# Design review: a minibinder against a glycosyl-hydrolase 97 domain protein

The target is the glycosyl-hydrolase 97 C-terminal oligomerisation domain-containing protein from a Bacteroidota bacterium.

Target sequence: MDYTPGGYSNNTYDHLTTYGFELALTVILETGIMHHADTPGQTLGLPPYAVDFLKNVPVVWEETKFLAGYPGKDVVIARKNGKRWYIAGVNGENMEKELSIDLARLGTVPANIVLIIDGDGPRDLQSTEISPVDGKLNIRLQPYGGFTGSWE

Starting binder: LPHYTLPQIRVIFRYIDALAAALGSEDYEGFPLEGLSEEEREERYREGMRELEEAEREIRAMQQ

All structures and binding outcomes here are computed predictions, not measurements.

## 1. F13→I, I16→L, L23→E, Q63→P

Once F13→I, I16→L, L23→E and Q63→P are in the binder, predicted affinity is far lower, and the starting design remains the incumbent. On the incumbent's first helix, F13 sits among target F21, G72, K73, D74, V90 and G92, I16 meets target I28 and V75, and L23 meets target T64 and F66. Binder Q63, on the second helix, only grazes the surface. The variant cannot be placed reliably, so losing the aromatic ring is a plausible but unproven cause.

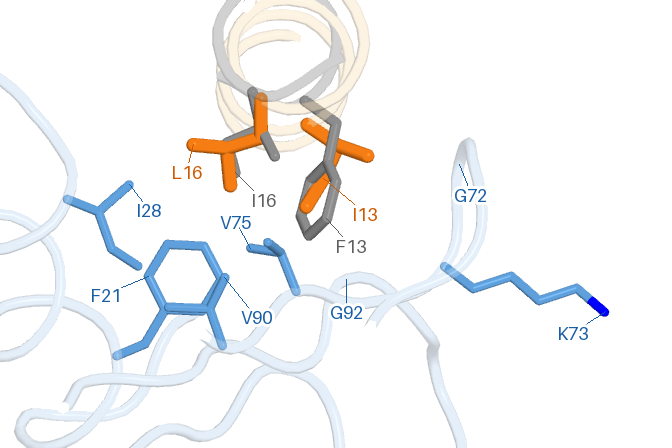
Binder F13→I and I16→L, with old side chains gray and new ones orange, near target F21, I28, V75 and V90 in blue. These views use one predicted model apiece and draw its polar contacts as dashes; the text goes by what most predictions agree on, which may be fewer bonds.

## 2. Q8→E, R60→V, Q63→M

Q8→E, R60→V and Q63→M on the binder leave predicted binding about flat against the incumbent, which stays. Position 8 has no lasting contact either way. On the second helix, V60 gives up arginine's hydrogen bond to the target G32 backbone, while M63 reaches target A37. These effects may cancel, or both may be small.

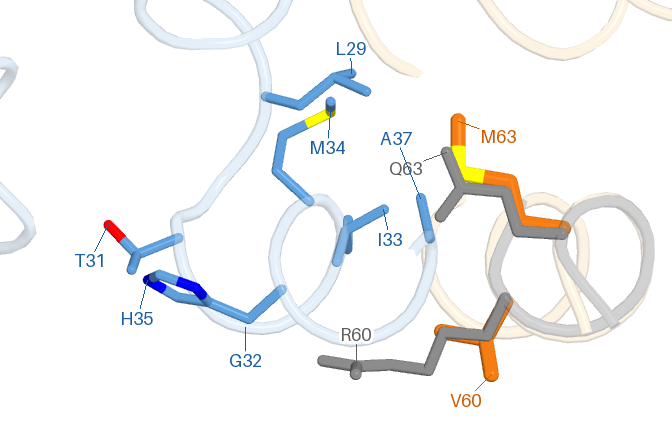
Binder Q63→M and R60→V near target G32, I33 and A37.

## 3. A22→I, G24→E, F31→Y

The A22→I, G24→E and F31→Y variant is predicted to enhance affinity and becomes the incumbent. First-helix positions 22 and 24 make no persistent contact before or after, and Y31 in the loop lacks the packing that F31 has on target P71. Binder L19 and S25 also leave target F66, and binder D27 stops packing against target R105. The contacts do not explain the gain.

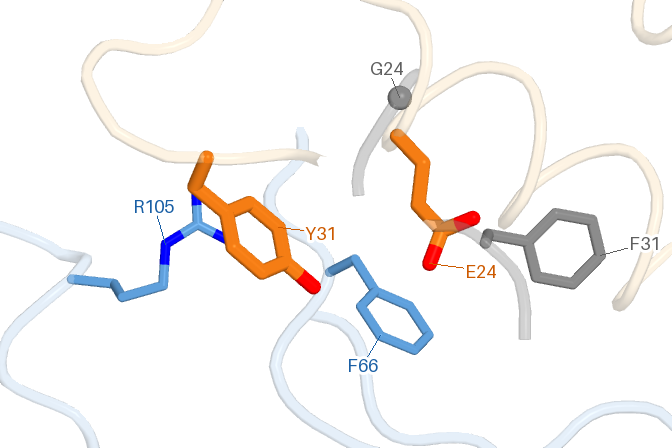
Binder F31→Y and G24→E near target F66 and R105, with the old binder laid onto the new pose.

## 4. L6→M, L19→Y, Y28→E, I59→W

With L6→M, L19→Y, Y28→E and I59→W in the sequence, computed affinity is lower, and the incumbent stays. Binder L19 only brushes the target, whereas Y19 hydrogen-bonds to target E30 and R79 and lies against T64 and I77. Binder M6 keeps target L16 and trades T12 for Y144, W59 stays on target I33, and position 28 is unengaged in both designs. The extra contacts bring no net benefit, though no single change can be blamed.

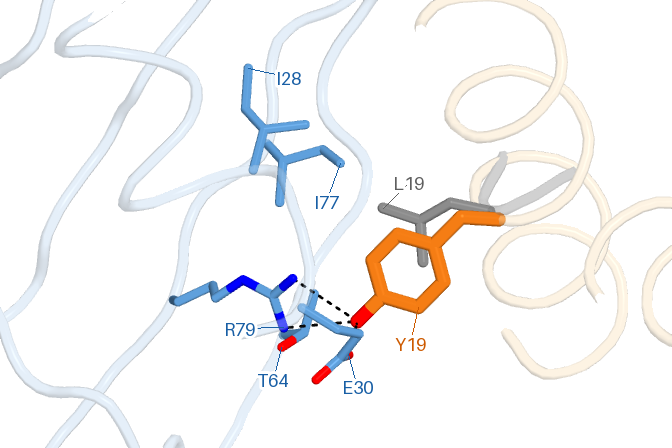
Binder L19→Y near target E30, T64, I77 and R79.

## 5. Y31→F

Y31→F on the binder leaves modelled binding about level, so the incumbent keeps Y31. The restored phenylalanine rests on target F66, where tyrosine has no stable contact. This isolated reversal suggests that the gain in variant 3 owes little to the hydroxyl and more to A22→I, G24→E or both.

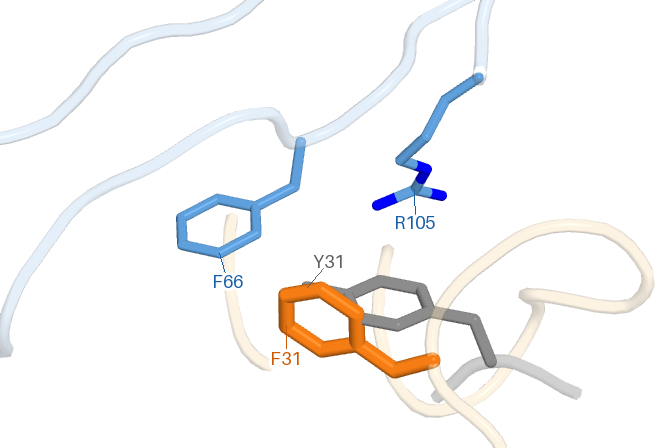
Binder Y31→F near target F66 and R105.

## 6. L1→M, Y4→L, I9→L, F13→L

The L1→M, Y4→L, I9→L and F13→L variant is predicted to reduce affinity greatly and is dropped. The binder's first residue leaves target Y19, E22, L23 and L46 for A37. Binder L4 loses the backbone hydrogen bonds to target L16 and T17, L9 exchanges those same residues for target F21, and L13 retains only target G92. Binder H3 also loses its hydrogen bond to target R123. Every replacement is hydrophobic, so this surface appears to need particular shapes as well as nonpolar chemistry.

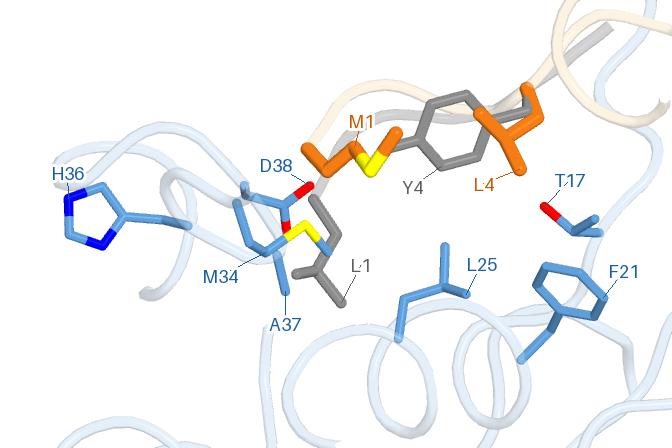
Binder L1→M and Y4→L near target T17, F21, L25 and A37, with the old binder laid onto the new pose.

## 7. I9→T, F13→I, R60→E

Once I9→T, F13→I and R60→E are in place, expected affinity is far lower, and the incumbent stays. Its I9 lies against target L16, T17 and Y144, its F13 beside target F21, and its R60 on target I33. No dependable pose emerges for the variant. Threonine's polarity and the missing ring could each weaken the first helix's packing.

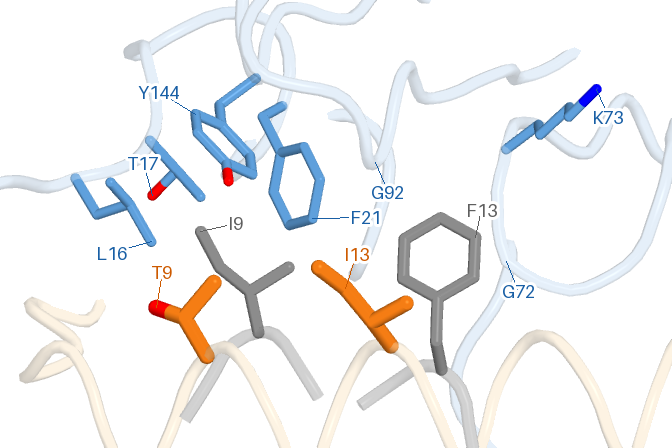
Binder F13→I and I9→T near target L16, F21, G92 and Y144.

## 8. F13→L, D17→P, Y28→D

F13→L, D17→P and Y28→D on the binder send predicted binding sharply down, and none is kept. In the incumbent, D17 touches target P71 and hydrogen-bonds to the G72 backbone, while binder Y28 is unengaged. The variant's placement is uncertain. Proline may distort the first helix just one turn from position 13, where leucine already removes the ring beside target F21.

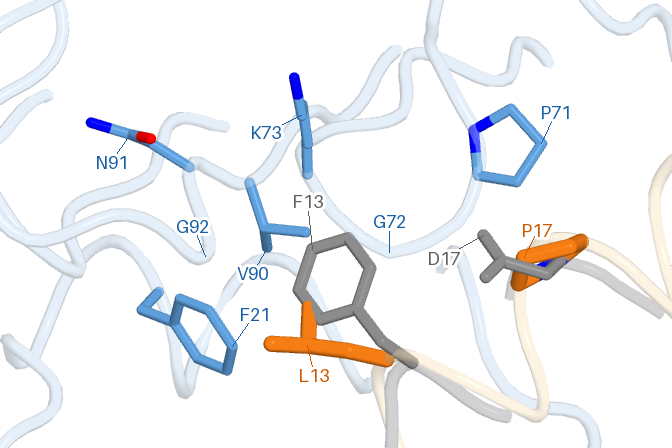
Binder F13→L and D17→P near target F21, P71, G72 and G92.

## 9. L1→P, I12→F, Y15→K, E56→K

The L1→P, I12→F, Y15→K and E56→K variant is strongly affinity-reducing in the prediction and is set aside. The incumbent's L1 occupies the patch around target Y19, I12 meets target F21 and L25, and E56 touches target I33. Its Y15 covers target L29 and I33 and hydrogen-bonds to the E30 backbone. Several hydrophobic contacts are at risk together, but without a trustworthy pose the cause stays open.

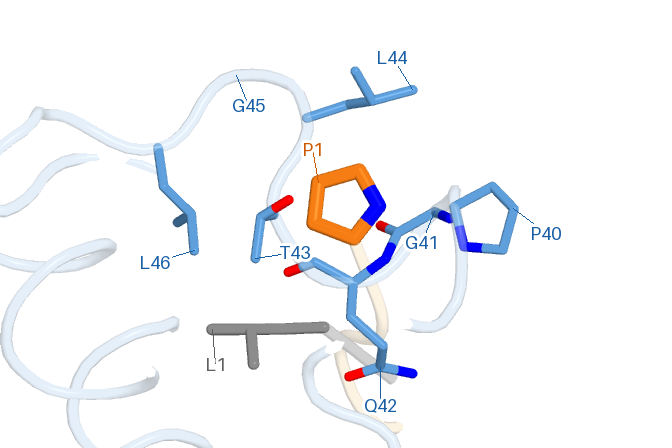
Binder L1→P near target Q42 and L46, with the variant laid onto the earlier design's pose.

## 10. L19→R

With L19→R in the first helix, predicted affinity is lower, so leucine stays. Leucine skims target I28, I77 and R79, whereas arginine forms a salt bridge with target E30. The cost of stripping water from the charge, or the nearness of target R79, may outweigh that pairing.

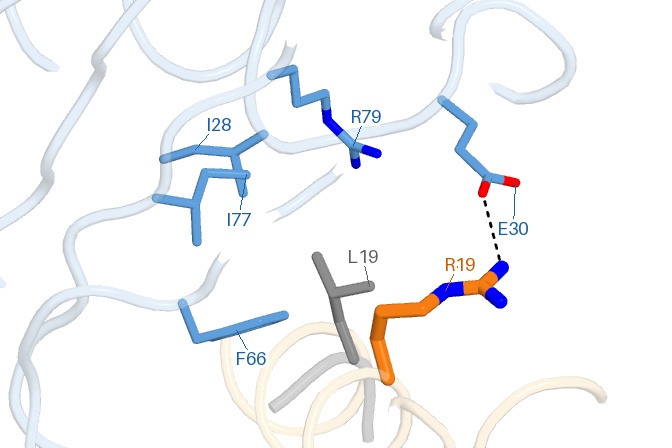
Binder L19→R near target I28, E30, I77 and R79.

## 11. L1→F, P7→M, Y15→I

L1→F, P7→M and Y15→I on the binder put computed binding far below the incumbent, which stays. F1 keeps leucine's packing partners but loses the backbone hydrogen bond with target Q42, and M7 loses target T12. Binder I15 still meets target L29 but neither covers I33 nor bonds to the E30 backbone. Any of these losses could matter, and new packing of binder Y28 on target R105 does not compensate.

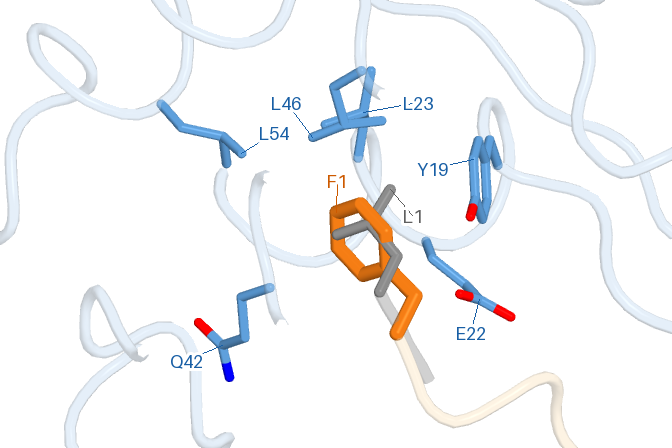
Binder L1→F near target Y19, E22, L23, Q42 and L46.

## 12. Y28→P, G48→A, E53→R, E56→A

The Y28→P, G48→A, E53→R and E56→A variant is modelled as affinity-enhancing and becomes the incumbent. None of the new residues holds a lasting contact; position 56 loses target I33, and binder P7 loses target T12. The benefit is therefore probably indirect. Proline may restrain the loop, alanine may steady the second helix, and removing glutamates may ease repulsion from target E30. These possibilities remain unseparated.

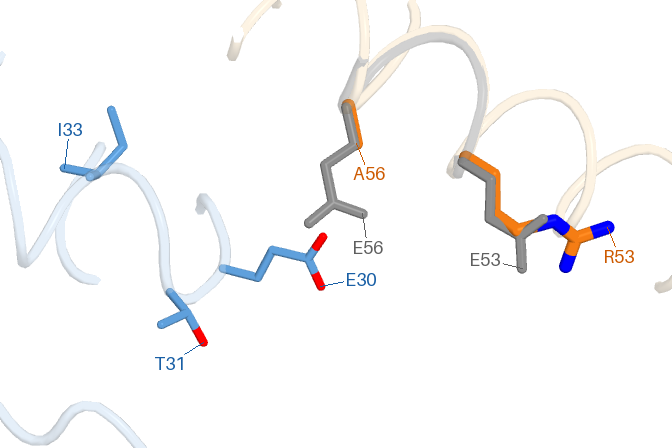
Binder E56→A and E53→R near target E30, T31 and I33.

## 13. P2→Y, I12→Y, L23→Y

Once P2→Y, I12→Y and L23→Y are in the sequence, predicted affinity is lower, and the incumbent stays. Binder Y2 gains a backbone hydrogen bond to target E22 and rests on Q42. Binder Y12 keeps target L25 but swaps F21 for L29, and Y23 retains target T64 and F66. Binder L19 replaces E24 against target F66. The larger rings may fit less well, although the contacts single out no cause.

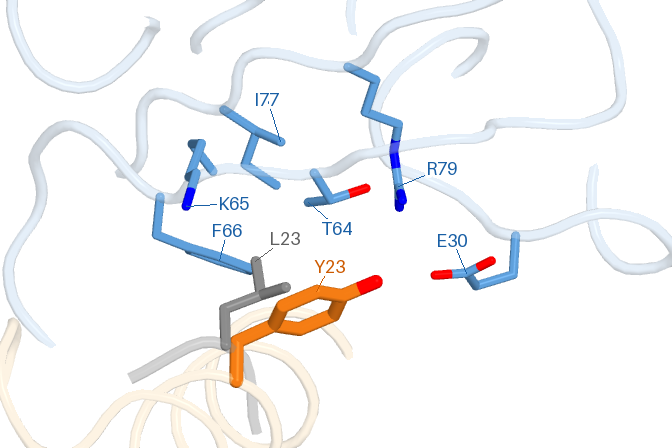
Binder L23→Y near target T64, K65 and F66.

## 14. L6→F

L6→F on the binder leaves expected binding about flat and is not adopted. At the start of the first helix, the ring keeps target L16 but loses Y144. Meanwhile binder P7 regains target T12, and R10 gains a hydrogen bond to the target G72 backbone. The position seems to tolerate either hydrophobic side chain.

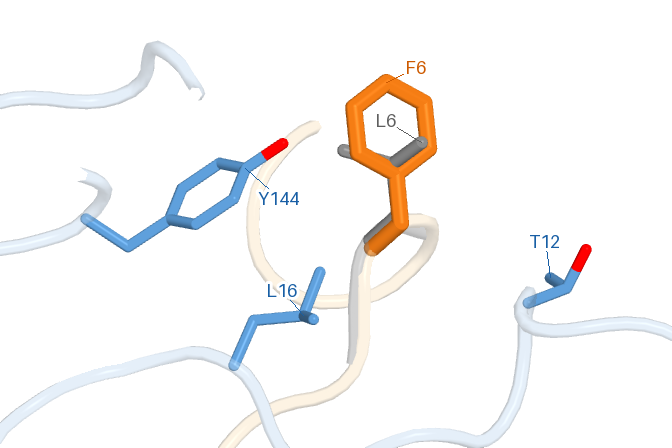
Binder L6→F near target T12, L16 and Y144.

## 15. L6→I, I12→V, D17→V

The L6→I, I12→V and D17→V variant is predicted to reduce affinity greatly and is discarded. I6 loses target Y144, V12 loses target F21, and V17 keeps target P71 without the hydrogen bond to G72. Binder Y4 also leaves target E22, while Y31 gains target F66. Thinner packing, the missing bond and additional β-branched residues in a helix could all contribute.

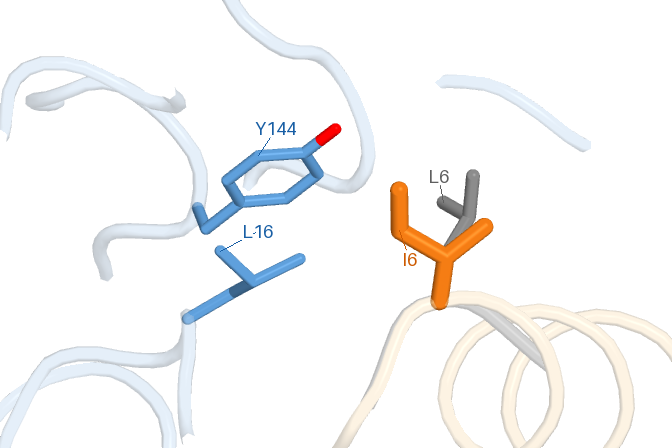
Binder L6→I near target L16 and Y144.

## 16. Y4→K, I9→Q, D27→S

With Y4→K, I9→Q and D27→S in place, modelled affinity is far lower, and the incumbent stays. K4 forms a salt bridge with target E22 in place of tyrosine's packing and backbone bonds. Binder Q9 trades hydrophobic packing for hydrogen bonds to the target D14 and L16 backbones, and S27 loses the salt bridge with target R105. Binder H3 also loses bonds to target H15 and E22, suggesting that the N-terminal loop is displaced despite the new polar contacts.

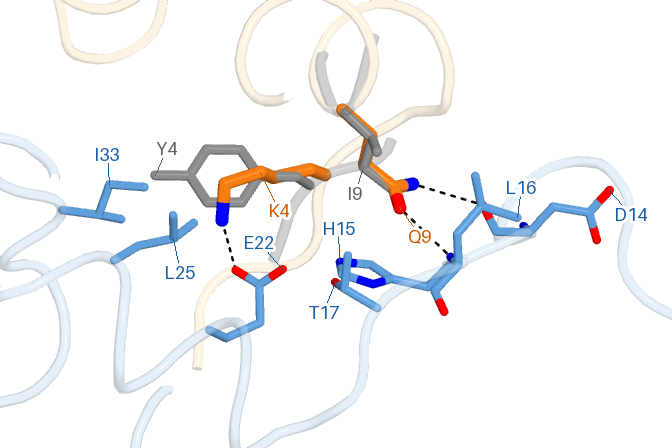
Binder Y4→K and I9→Q near target D14, L16, T17 and E22, with the old binder laid onto the new pose.

## 17. T5→S

T5→S on the binder leaves predicted binding about even with the incumbent, which keeps threonine. In the N-terminal loop, T5 leans on target H15, whereas serine only grazes that region. The methyl group appears to contribute little.

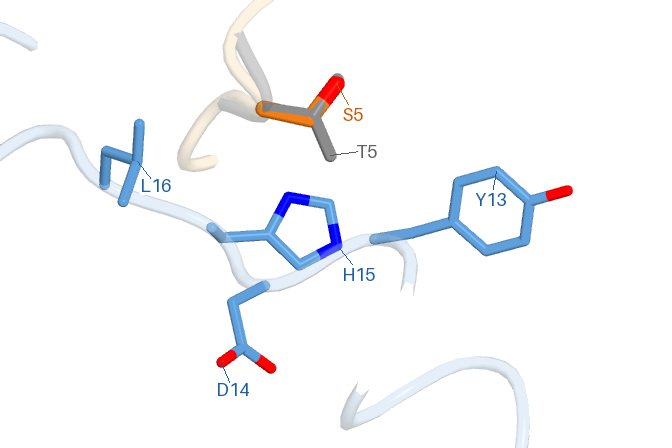
Binder T5→S near target Y13, D14, H15 and L16.

## 18. P32→G

The P32→G variant is predicted to enhance affinity and becomes the incumbent. Neither residue engages the target persistently, but the neighbouring loop now does. The binder G30 backbone hydrogen-bonds to target R105, and binder Y31 lies against target F66 and bonds to its backbone. Glycine's freedom probably allows a loop shape that proline restricts.

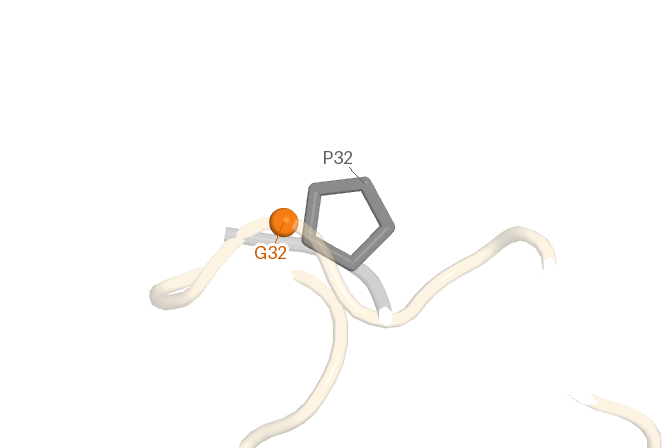
Binder P32→G, with no target residue close enough to be drawn.

## The resulting design

The best design is variant 18, which carries A22→I, G24→E, Y28→P, F31→Y, P32→G, G48→A, E53→R and E56→A. Its interface is confidently modelled, and its predicted binding is far better than the starting design's.

Final binder: LPHYTLPQIRVIFRYIDALAAILESEDPEGYGLEGLSEEEREERYREAMRELREAAREIRAMQQ

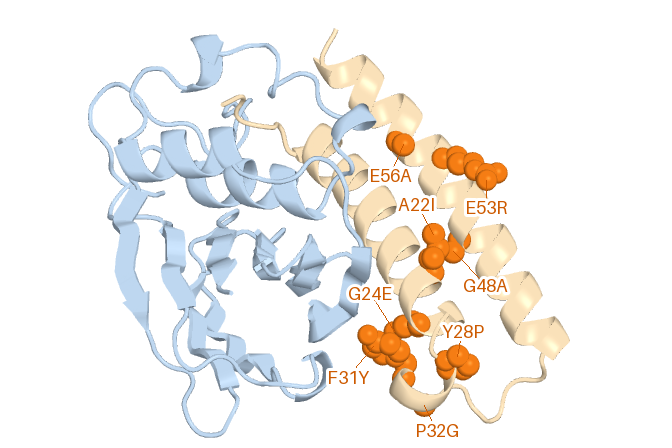
The final complex, with the target pale blue, the binder pale orange and side chains that differ from the start as orange spheres.

## What this target wants

The predictions favor preserving the binder's N-terminal loop: L1 against target Y19, L23 and L46, H3 bonded to target E22, and Y4 aligned with target L16 and T17. On the first helix they favor aliphatic I9, I12 and I16, aromatic F13 between target F21 and G92, Y15 across target L29 and I33, and D17 bonded to the target G72 backbone. Every variant replacing F13 fares far worse, but these preferences rest on contacts and grouped changes, not isolated tests.

Binder positions 5, 6 and 31 tolerate the similar side chains tried singly. The predicted gains come from outside the core, most clearly from glycine at 32, which appears to let the loop reach target F66 and R105. The predictions argue against trimming core hydrophobic residues or making them polar, putting proline in the middle of the first helix, and placing arginine at 19 for its salt bridge.